Researcher: How does this 82-residue minibinder sit on its target, a ComF family protein from Marinobacterium?

Target: MLNLEINRWLNFNQSCSLCHTRKEVHQGLCESCRADLPWLIQACPRCALPLQGIATANGCPDCLKLRPVYDRTLAAFRYDFPLSQILPAIKYHRQPQAIGWLGAALADFLPLYYEDQHWPEALVPVPMHLLSESARGFNQAQLLAKVLSTHLQIPLWQELHKHRRTPHQANLDLKQRRQNLHSAFCVKTTPPAHVALVDDVMTTGTTVNTLAGLLKEVGCERVEVWVLARTPEVR

Starting design: GREELMKRLEEIVDIIGKNYSPQEKEILRRVLKHGVKLLEKDPQKQPELLDKVMKFYEEEKAAGKPVGPIAVNVKINAFVRQ

Predicted complex (target, then binder):
């Protein structure tokens, strides 16, 4: 009960993280600043690549050619100002607080895409190498997934881990070697049939495509990708 | 009734989304439908929500400010959470 009283007091005195007004502030941002974020409306339904002009119902040309293993990507924002400054500052200056209000914004965005579809049964944060997490003191994808889990009431599934050393186990039989072809990652238990991989920024989608493949090999039927921001096509 | 509520909703899409792209109109429609769904246990508030959206639009228009569908979503979520 003491934590509930402290939370009410903090929310009462809250100011906007971007413009510092105290008027119409909800979950860390005022209504005006929240509306002015670089929301991504026109995007490839498969990989969330920002589109200009005409989009096809089936996805962008690259997704039609490469056919990613993940089923759908939802990104709240383009990787533009101010996200292009805030997200690196979280990592570089160890300022994870913005994940809270960015995650709340993503949580308000996602329901617009689940009107006629089932929600994921669990959220799977994209893992980070343990050394990087120790230097930074947190995993951004983990923090984001926790925020989303709380707002959407979808449990976390945290059995996806990054391998440190795989090649020195070459004495494994051939079947075990094929199962270890995803040498960068491993899965310790069977995931739910429908999950969402959670990360802060998606660039090429290579990491999430690899993880989606691994998850589907061990039993997932549908793997969605949820990110705060999606970069434009690399030139 | 529900039929008149949905007619009002589509009228709002046409008014606010007059100069929107098709994708922006579709997002606005989803925003309004989702807002109405959030109030399904308080159906008396559903027409009030739509009226508040129109009032917000008229105020912003009078101030010379453009209104996108995400600004409407922000306003709806603020209203529902009161």
């Amino acid at each position: 009960m003491l934590n509930l009283e402290i939370n009410r007091w903090l929310n009462f005195n809250q100011s906007c993280s971007l413009c510092h007004t105290r008027k119409e502030v909800h979950q860390g941002l005022c209504e005006s600043c929240r509306a002015d974020l670089p929301w991504l409306i026109q995007a490839c339904p498969r990989c969330a690549l920002p589109l200009q002009g005409i989009a096809t119902a089936n996805g962008c040309p690259d997704c039609l050619k490469l056919r990613p293993v993940y089923d759908r990507t939802l990104a709240a924002f383009r990787y533009d100002f101010p996200l292009s400054q805030i997200l690196p500052a979280i990592k570089y200056h160890r300022q994870p607080q913005a994940i809270g209000w960015l995650g709340a914004a993503l949580a308000d965005f996602l329901p617009l895409y689940y009107e006629d579809q089932h929600w994921p049964e669990a959220l799977v944060p994209v893992p980070m190498h343990l050394l990087s997490e120790s230097a930074r003191g947190f995993n951004q994808a983990q923090l984001l997934a926790k925020v989303l889990s709380t707002h959407l009431q979808i449990p976390l599934w945290q059995e996806l881990h990054k391998h440190r050393r795989t090649p020195h186990q070459a004495n494994l039989d051939l079947k075990q070697r094929r199962q270890n072809l995803h040498s960068a990652f491993c899965v310790k238990t069977t995931p739910p049939a429908h999950v969402a991989l959670v990360d802060d920024v998606m660039t090429t989608g290579t990491t999430v495509n690899t993880l989606a493949g691994l998850l589907k090999e061990v039993g997932c039927e549908r793997v969605e990708v949820w990110v705060l921001a999606r970069t434009p096509e690399v030139r | 009734g529900r039929e008149e509520l949905m007619k009002r909703l589509e009228e709002i899409v046409d008014i606010i989304g007059k100069n929107y792209s098709p994708q922006e109109k579709e997002i606005l429609r989803r925003v309004l439908k989702h807002g109405v769904k959030l109030l399904e246990k308080d159906p008396q508030k559903q027409p009030e929500l739509l009226d508040k959206v129109m009032k917000f639009y008229e105020e912003e228009k009078a101030a010379g400010k453009p209104v996108g569908p995400i600004a409407v979503n922000v306003k709806i979520n603020a209203f529902v959470r009161q």

Modeller: All structures and binding outcomes here are computed rather than measured. On the binder's helix 2, Gln23, Ile27, Val31 and His34 rest against target Gln42, Tyr113, Leu112 and Pro111, respectively. On helix 4, Ile70 meets target Trp39 and Ile41, Asn73 meets target Leu112, and Val74 and Ala78 sit around target Glu31. Binder Lys75 and Arg81 form salt bridges.

Researcher: Does A71R leave binding increased, decreased or unchanged?

Modeller: Greatly decreased, in the prediction. Binder Ala71, on helix 4, only grazes target Ala35, and with arginine no reliable binding arrangement emerges. The long side chain may lack room, despite the target acids nearby.

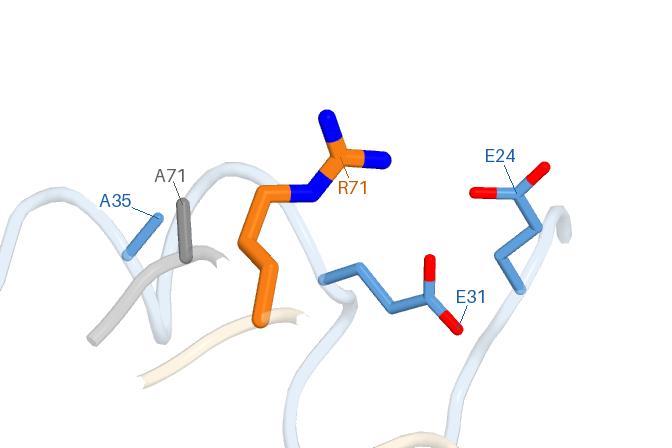
A71R near target Glu24, Glu31 and Ala35, with the old side chain gray, the new one orange and target residues blue. Each close-up shows one of several predicted models, with close polar atoms joined by dashes; some don't hold up in repeat predictions, and the text doesn't count them.

Researcher: Would R30W+V74W bind better or worse than the running best?

Modeller: Far worse, as modelled. Binder Arg30, on helix 2, brushes target Leu112, Tyr113 and Glu115, while Val74 nestles against target Glu31, Arg34 and Ala35. The candidate cannot be placed confidently. Tryptophan may overfill valine's space, but either substitution could be responsible.

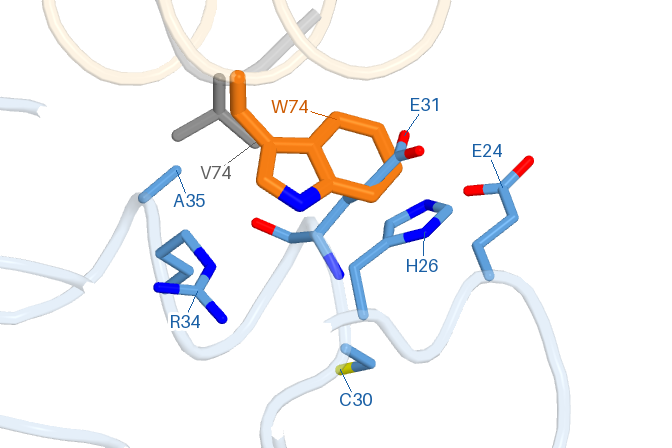
V74W overlaid on the earlier pose, near target Glu31, Arg34 and Ala35.

Researcher: I'm considering ordering I27L+R30P. Does binding improve or drop?

Modeller: It is predicted to drop sharply. Binder Leu27 keeps target Tyr113 and adds Ile41 and Leu112, while Pro30 still skims target Leu112 and Glu115. These contacts don't explain the drop; proline, lacking a backbone hydrogen-bond donor, may disturb helix 2.

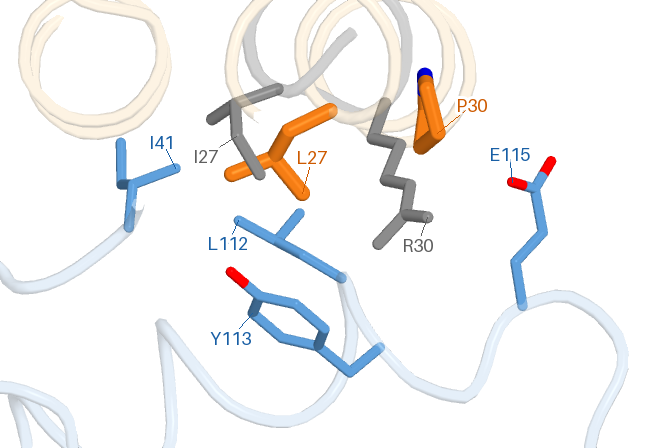
I27L+R30P beside target Ile41, Leu112, Tyr113 and Glu115.

Researcher: Would A71S+K75Y strengthen the grip?

Modeller: No, the modelled grip is much weaker. Binder Ser71 touches target Ala35 as lightly as alanine does. However, Lys75's salt bridges to target Glu24 and Glu31 disappear, and tyrosine finds no lasting partner. Lost charge pairing is a plausible cause, though it isn't isolated here.

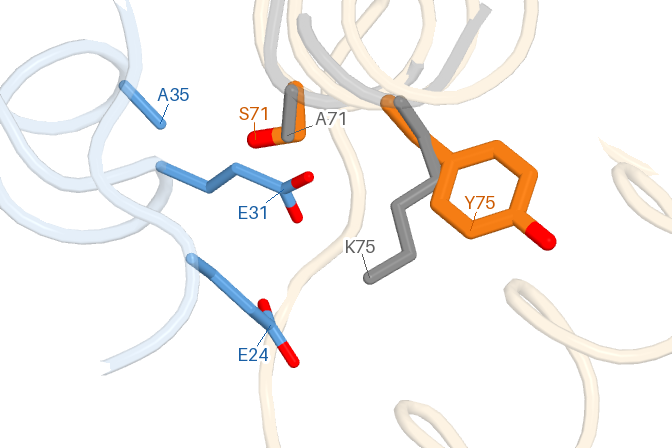
A71S+K75Y beside target Glu24, Glu31 and Ala35.

Researcher: Verdict on R30V+A78N?

Modeller: Strongly detrimental to predicted binding, with the placement uncertain. Binder Ala78 fits against target His26 and Glu31, where the larger, polar asparagine may not. Both new residues also favor helices less, and their effects can't be separated.

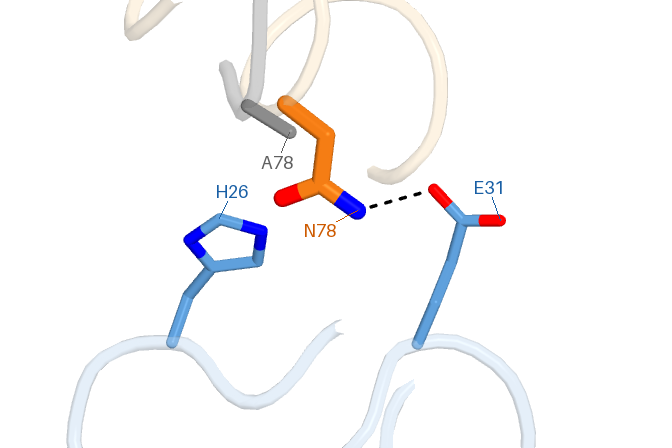
A78N beside target His26 and Glu31.

Researcher: Is K75L worse at binding than the running best?

Modeller: Yes, it is computed to be far worse, with no dependable arrangement. Leucine suits a helix but cannot pair with target Glu24 and Glu31, so this single substitution suggests that lysine's charge matters.

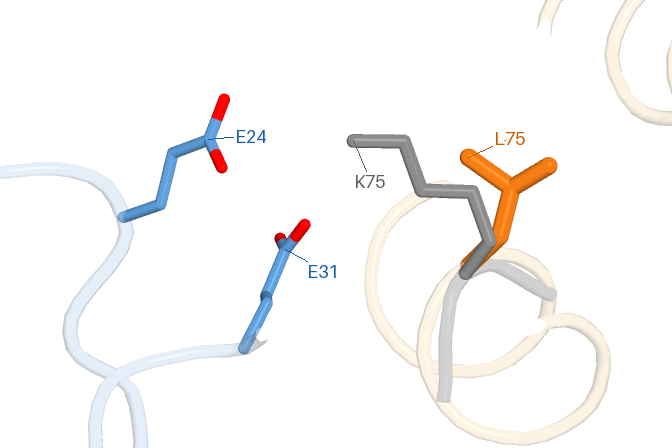
K75L overlaid on the earlier pose, near target Glu24 and Glu31.

Researcher: How would you classify the effect of N73V+R81H on binding?

Modeller: A large predicted decrease. Binder Asn73 lies against target Leu112 and Arg81 pairs with target Asp108, whereas the candidate has no clear placement. Histidine, shorter and mostly neutral, probably can't keep that bridge, though valine may also contribute.

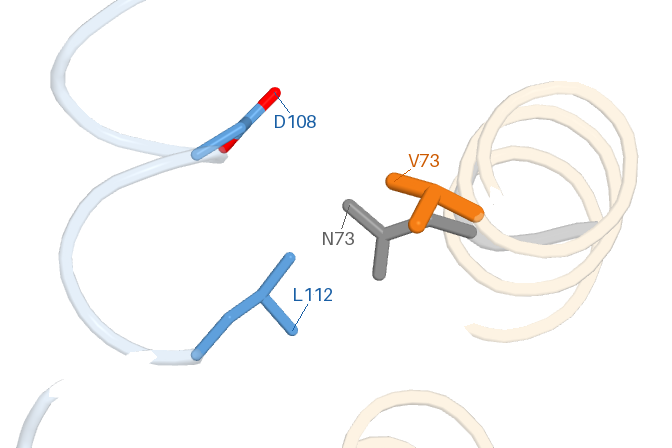
N73V beside target Asp108 and Leu112.

Researcher: Would E24D bind better or worse?

Modeller: Much worse, by prediction, and its position on the target is unresolved. The binder's own Glu24, on helix 2, only just reaches target Ile41, so contacts explain little. Aspartate keeps the charge but may destabilize the helix.

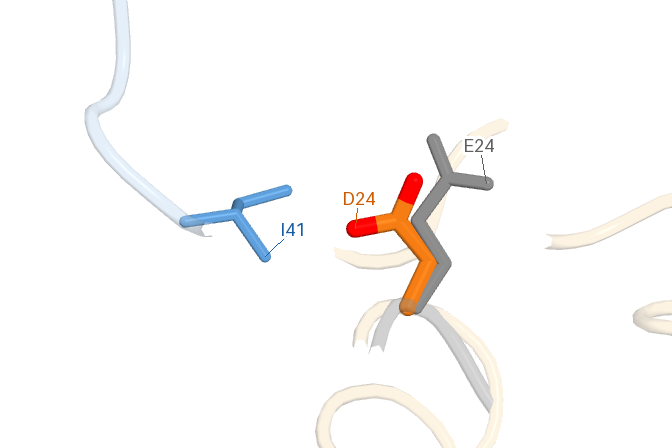
E24D overlaid on the earlier pose, near target Ile41.

Researcher: If I order R30D, should I expect better or worse binding?

Modeller: Expect far worse; no convincing complex emerges. Binder Arg30's contacts are light, but an acid there could repel target Glu115.

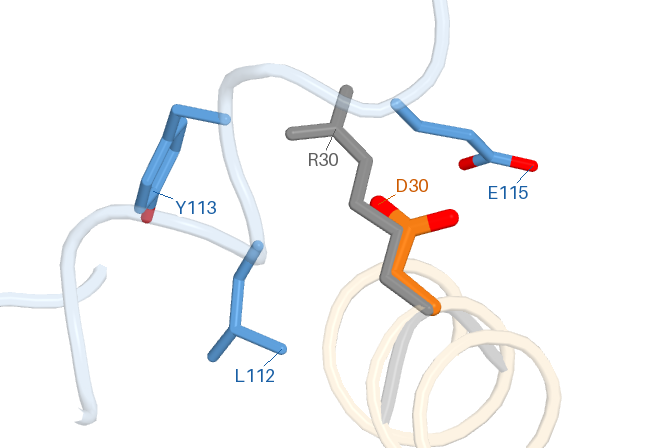
R30D overlaid on the earlier pose, near target Leu112, Tyr113 and Glu115.

Researcher: Would R30A+K75N tighten the hold?

Modeller: No, the predicted hold loosens greatly, leaving no trustworthy placement. The binder loses positive charge both near target Glu115 and opposite target Glu24 and Glu31. Either loss could matter.

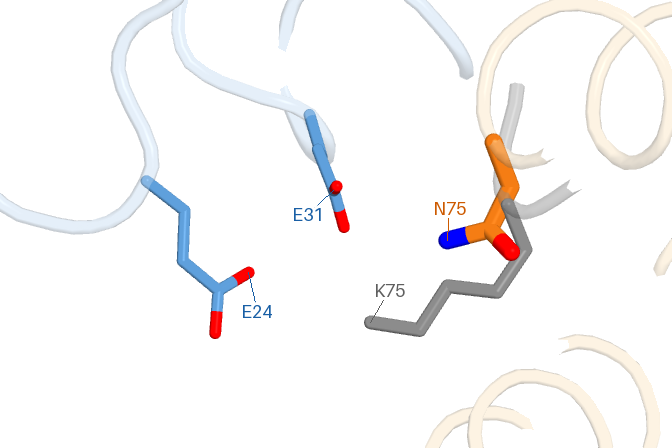
K75N beside target Glu24 and Glu31.

Researcher: Your verdict on V74Y?

Modeller: Highly detrimental in the model, with no settled fit. Compact binder Val74 sits against target Glu31, Arg34 and Ala35, and an aromatic ring is probably too bulky there, consistent with the tryptophan candidate.

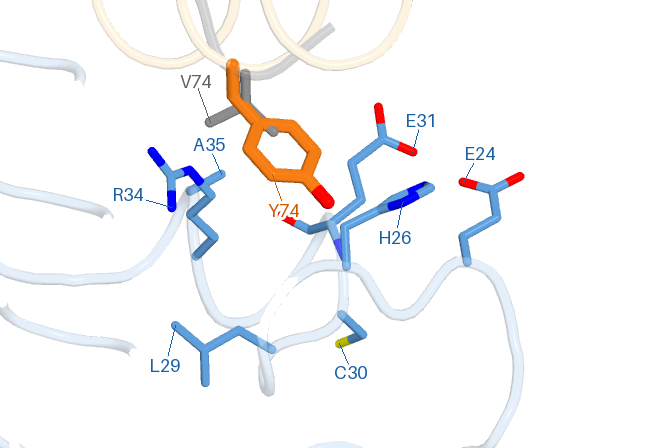
V74Y beside target Glu31, Arg34 and Ala35.

Researcher: Is E24D+K33M worse than the running best?

Modeller: Yes, it is predicted to be far worse, and is not reliably placed. Methionine removes the charge of binder Lys33, on helix 2, which grazes target Glu115. But E24D alone causes a large drop, so methionine's effect is unclear. The starting design remains the running best.

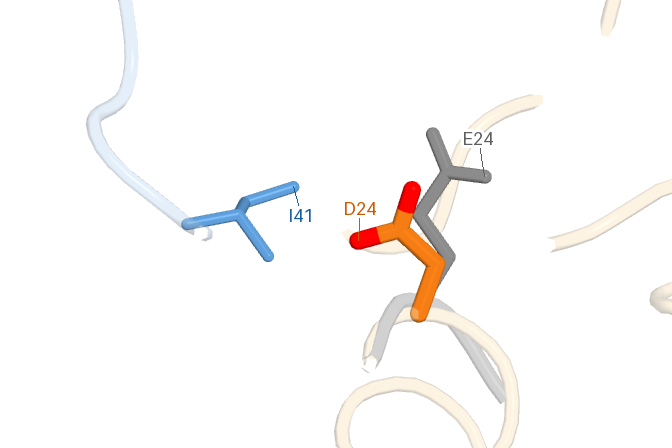
E24D from this pair, overlaid on the earlier pose near target Ile41.

Researcher: Is binding increased, decreased or unchanged with N77L?

Modeller: Increased, according to the prediction. Binder Asn77, on helix 4, hardly reaches target Asp108, whereas leucine settles against it. Closer packing and leucine's stronger helix preference could both help. N77L is carried forward.

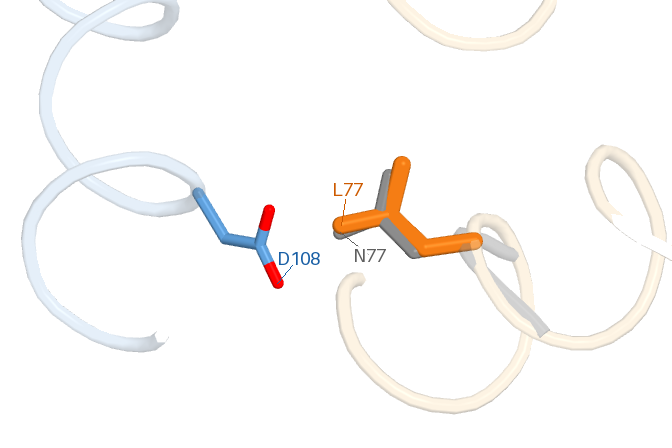
N77L beside target Asp108.

Researcher: Would the K33R candidate bind the target better or worse than the running best?

Modeller: Better, as modelled. Lysine's faint contact with target Glu115 becomes a salt bridge, probably because arginine's longer reach and broad charged group suit that carboxylate. The running best now carries N77L+K33R.

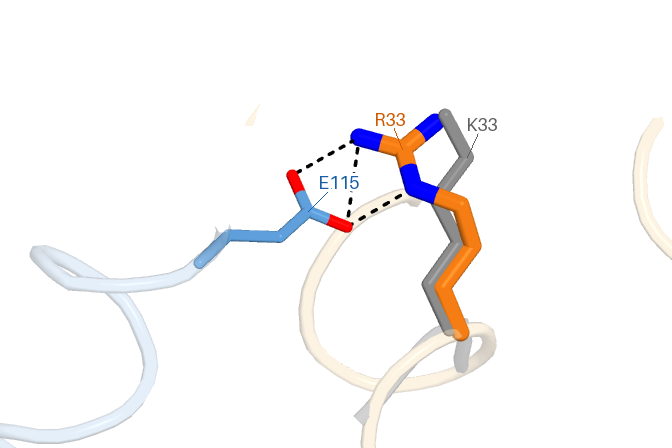
K33R beside target Glu115.

Researcher: I'm weighing an order of E24K+K75H. How does it compare?

Modeller: Predicted binding drops steeply. In the running best, binder Glu24 leans on target Ile41 and Lys75 pairs with target Glu31. This candidate reverses one charge, largely removes the other and has no assured placement. That fits the other Lys75 replacements, though E24K may contribute.

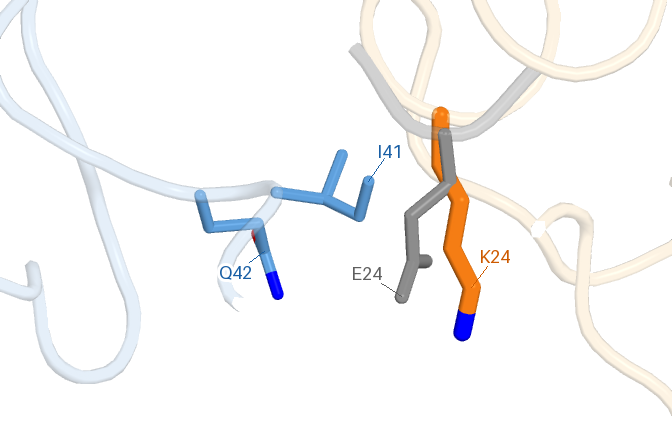
E24K overlaid on the earlier pose, near target Ile41 and Gln42.

Researcher: Would I70M+I76V strengthen the grip?

Modeller: Yes, it strengthens predicted binding. Binder Ile70 contacts target Trp39, Ile41 and Phe109; methionine keeps these and adds Leu112. Position 76, also on helix 4, makes no consistent target contact either way. Elsewhere, binder Arg30 gains packing against target Leu112, and Val74 against target Ala35. Flexible methionine may fill the hydrophobic patch better, but neither substitution is isolated. Both are carried forward.

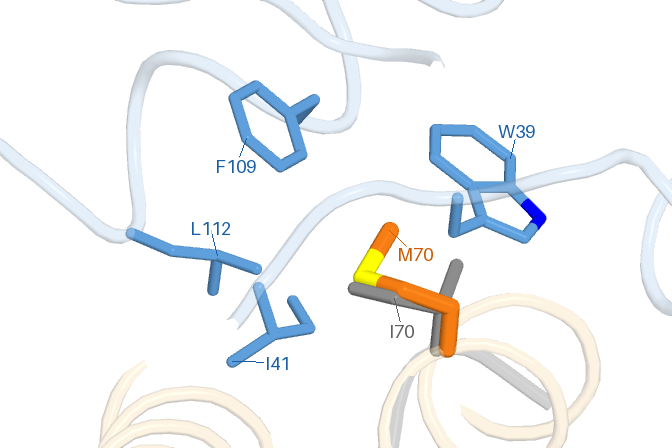
I70M beside target Trp39, Ile41, Phe109 and Leu112.

Researcher: Verdict on I27M?

Modeller: Neutral; predicted binding is about the same. Binder Met27 keeps target Ile41 and Tyr113 and adds Leu112. Binder Arg30, Arg33 and His34 gain packing, and Glu26 no longer sits close to the like charge of target Glu115. However, Arg30 loses its salt bridge to that glutamate and its hydrogen bond to target Leu112's backbone. These changes may cancel, and Ile27 stays.

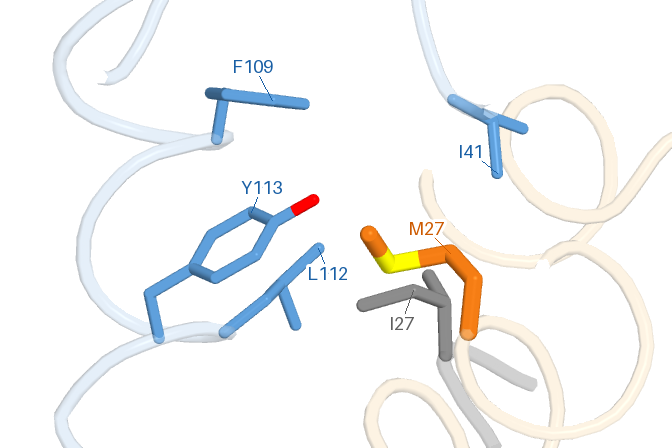
I27M beside target Ile41, Phe109, Leu112 and Tyr113.

Researcher: Which design ranks best overall?

Modeller: The one carrying K33R+I70M+I76V+N77L. It is predicted to bind far better than the start, with a confidently modelled interface.

Its sequence: GREELMKRLEEIVDIIGKNYSPQEKEILRRVLRHGVKLLEKDPQKQPELLDKVMKFYEEEKAAGKPVGPMAVNVKVLAFVRQ

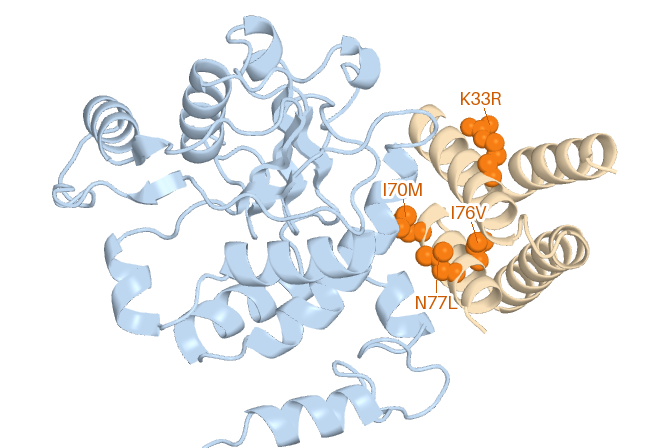
The whole final complex, with the target pale blue, the binder pale orange and side chains that differ from the start as orange spheres.

Researcher: What does this target want from a binder?

Modeller: The predictions favor hydrophobic packing flanked by positive charges. Binder Met70, Ile27 and Val31 cover the patch formed by target Trp39, Ile41, Phe109, Leu112 and Tyr113. Around it, binder Lys75 pairs with target Glu24 and Glu31, Arg30 and Arg33 with target Glu115, and Arg81 with target Asp108, which binder Leu77 also rests against.

They also favor keeping the binder's Ala71 and Val74 compact. Avoid bulk at those positions, loss of the charge at 75, and aspartate at 24 or 30. Proline in helix 2 and replacing binder Asn73, Ala78 or Arg81 also look risky, though that evidence comes only from paired substitutions.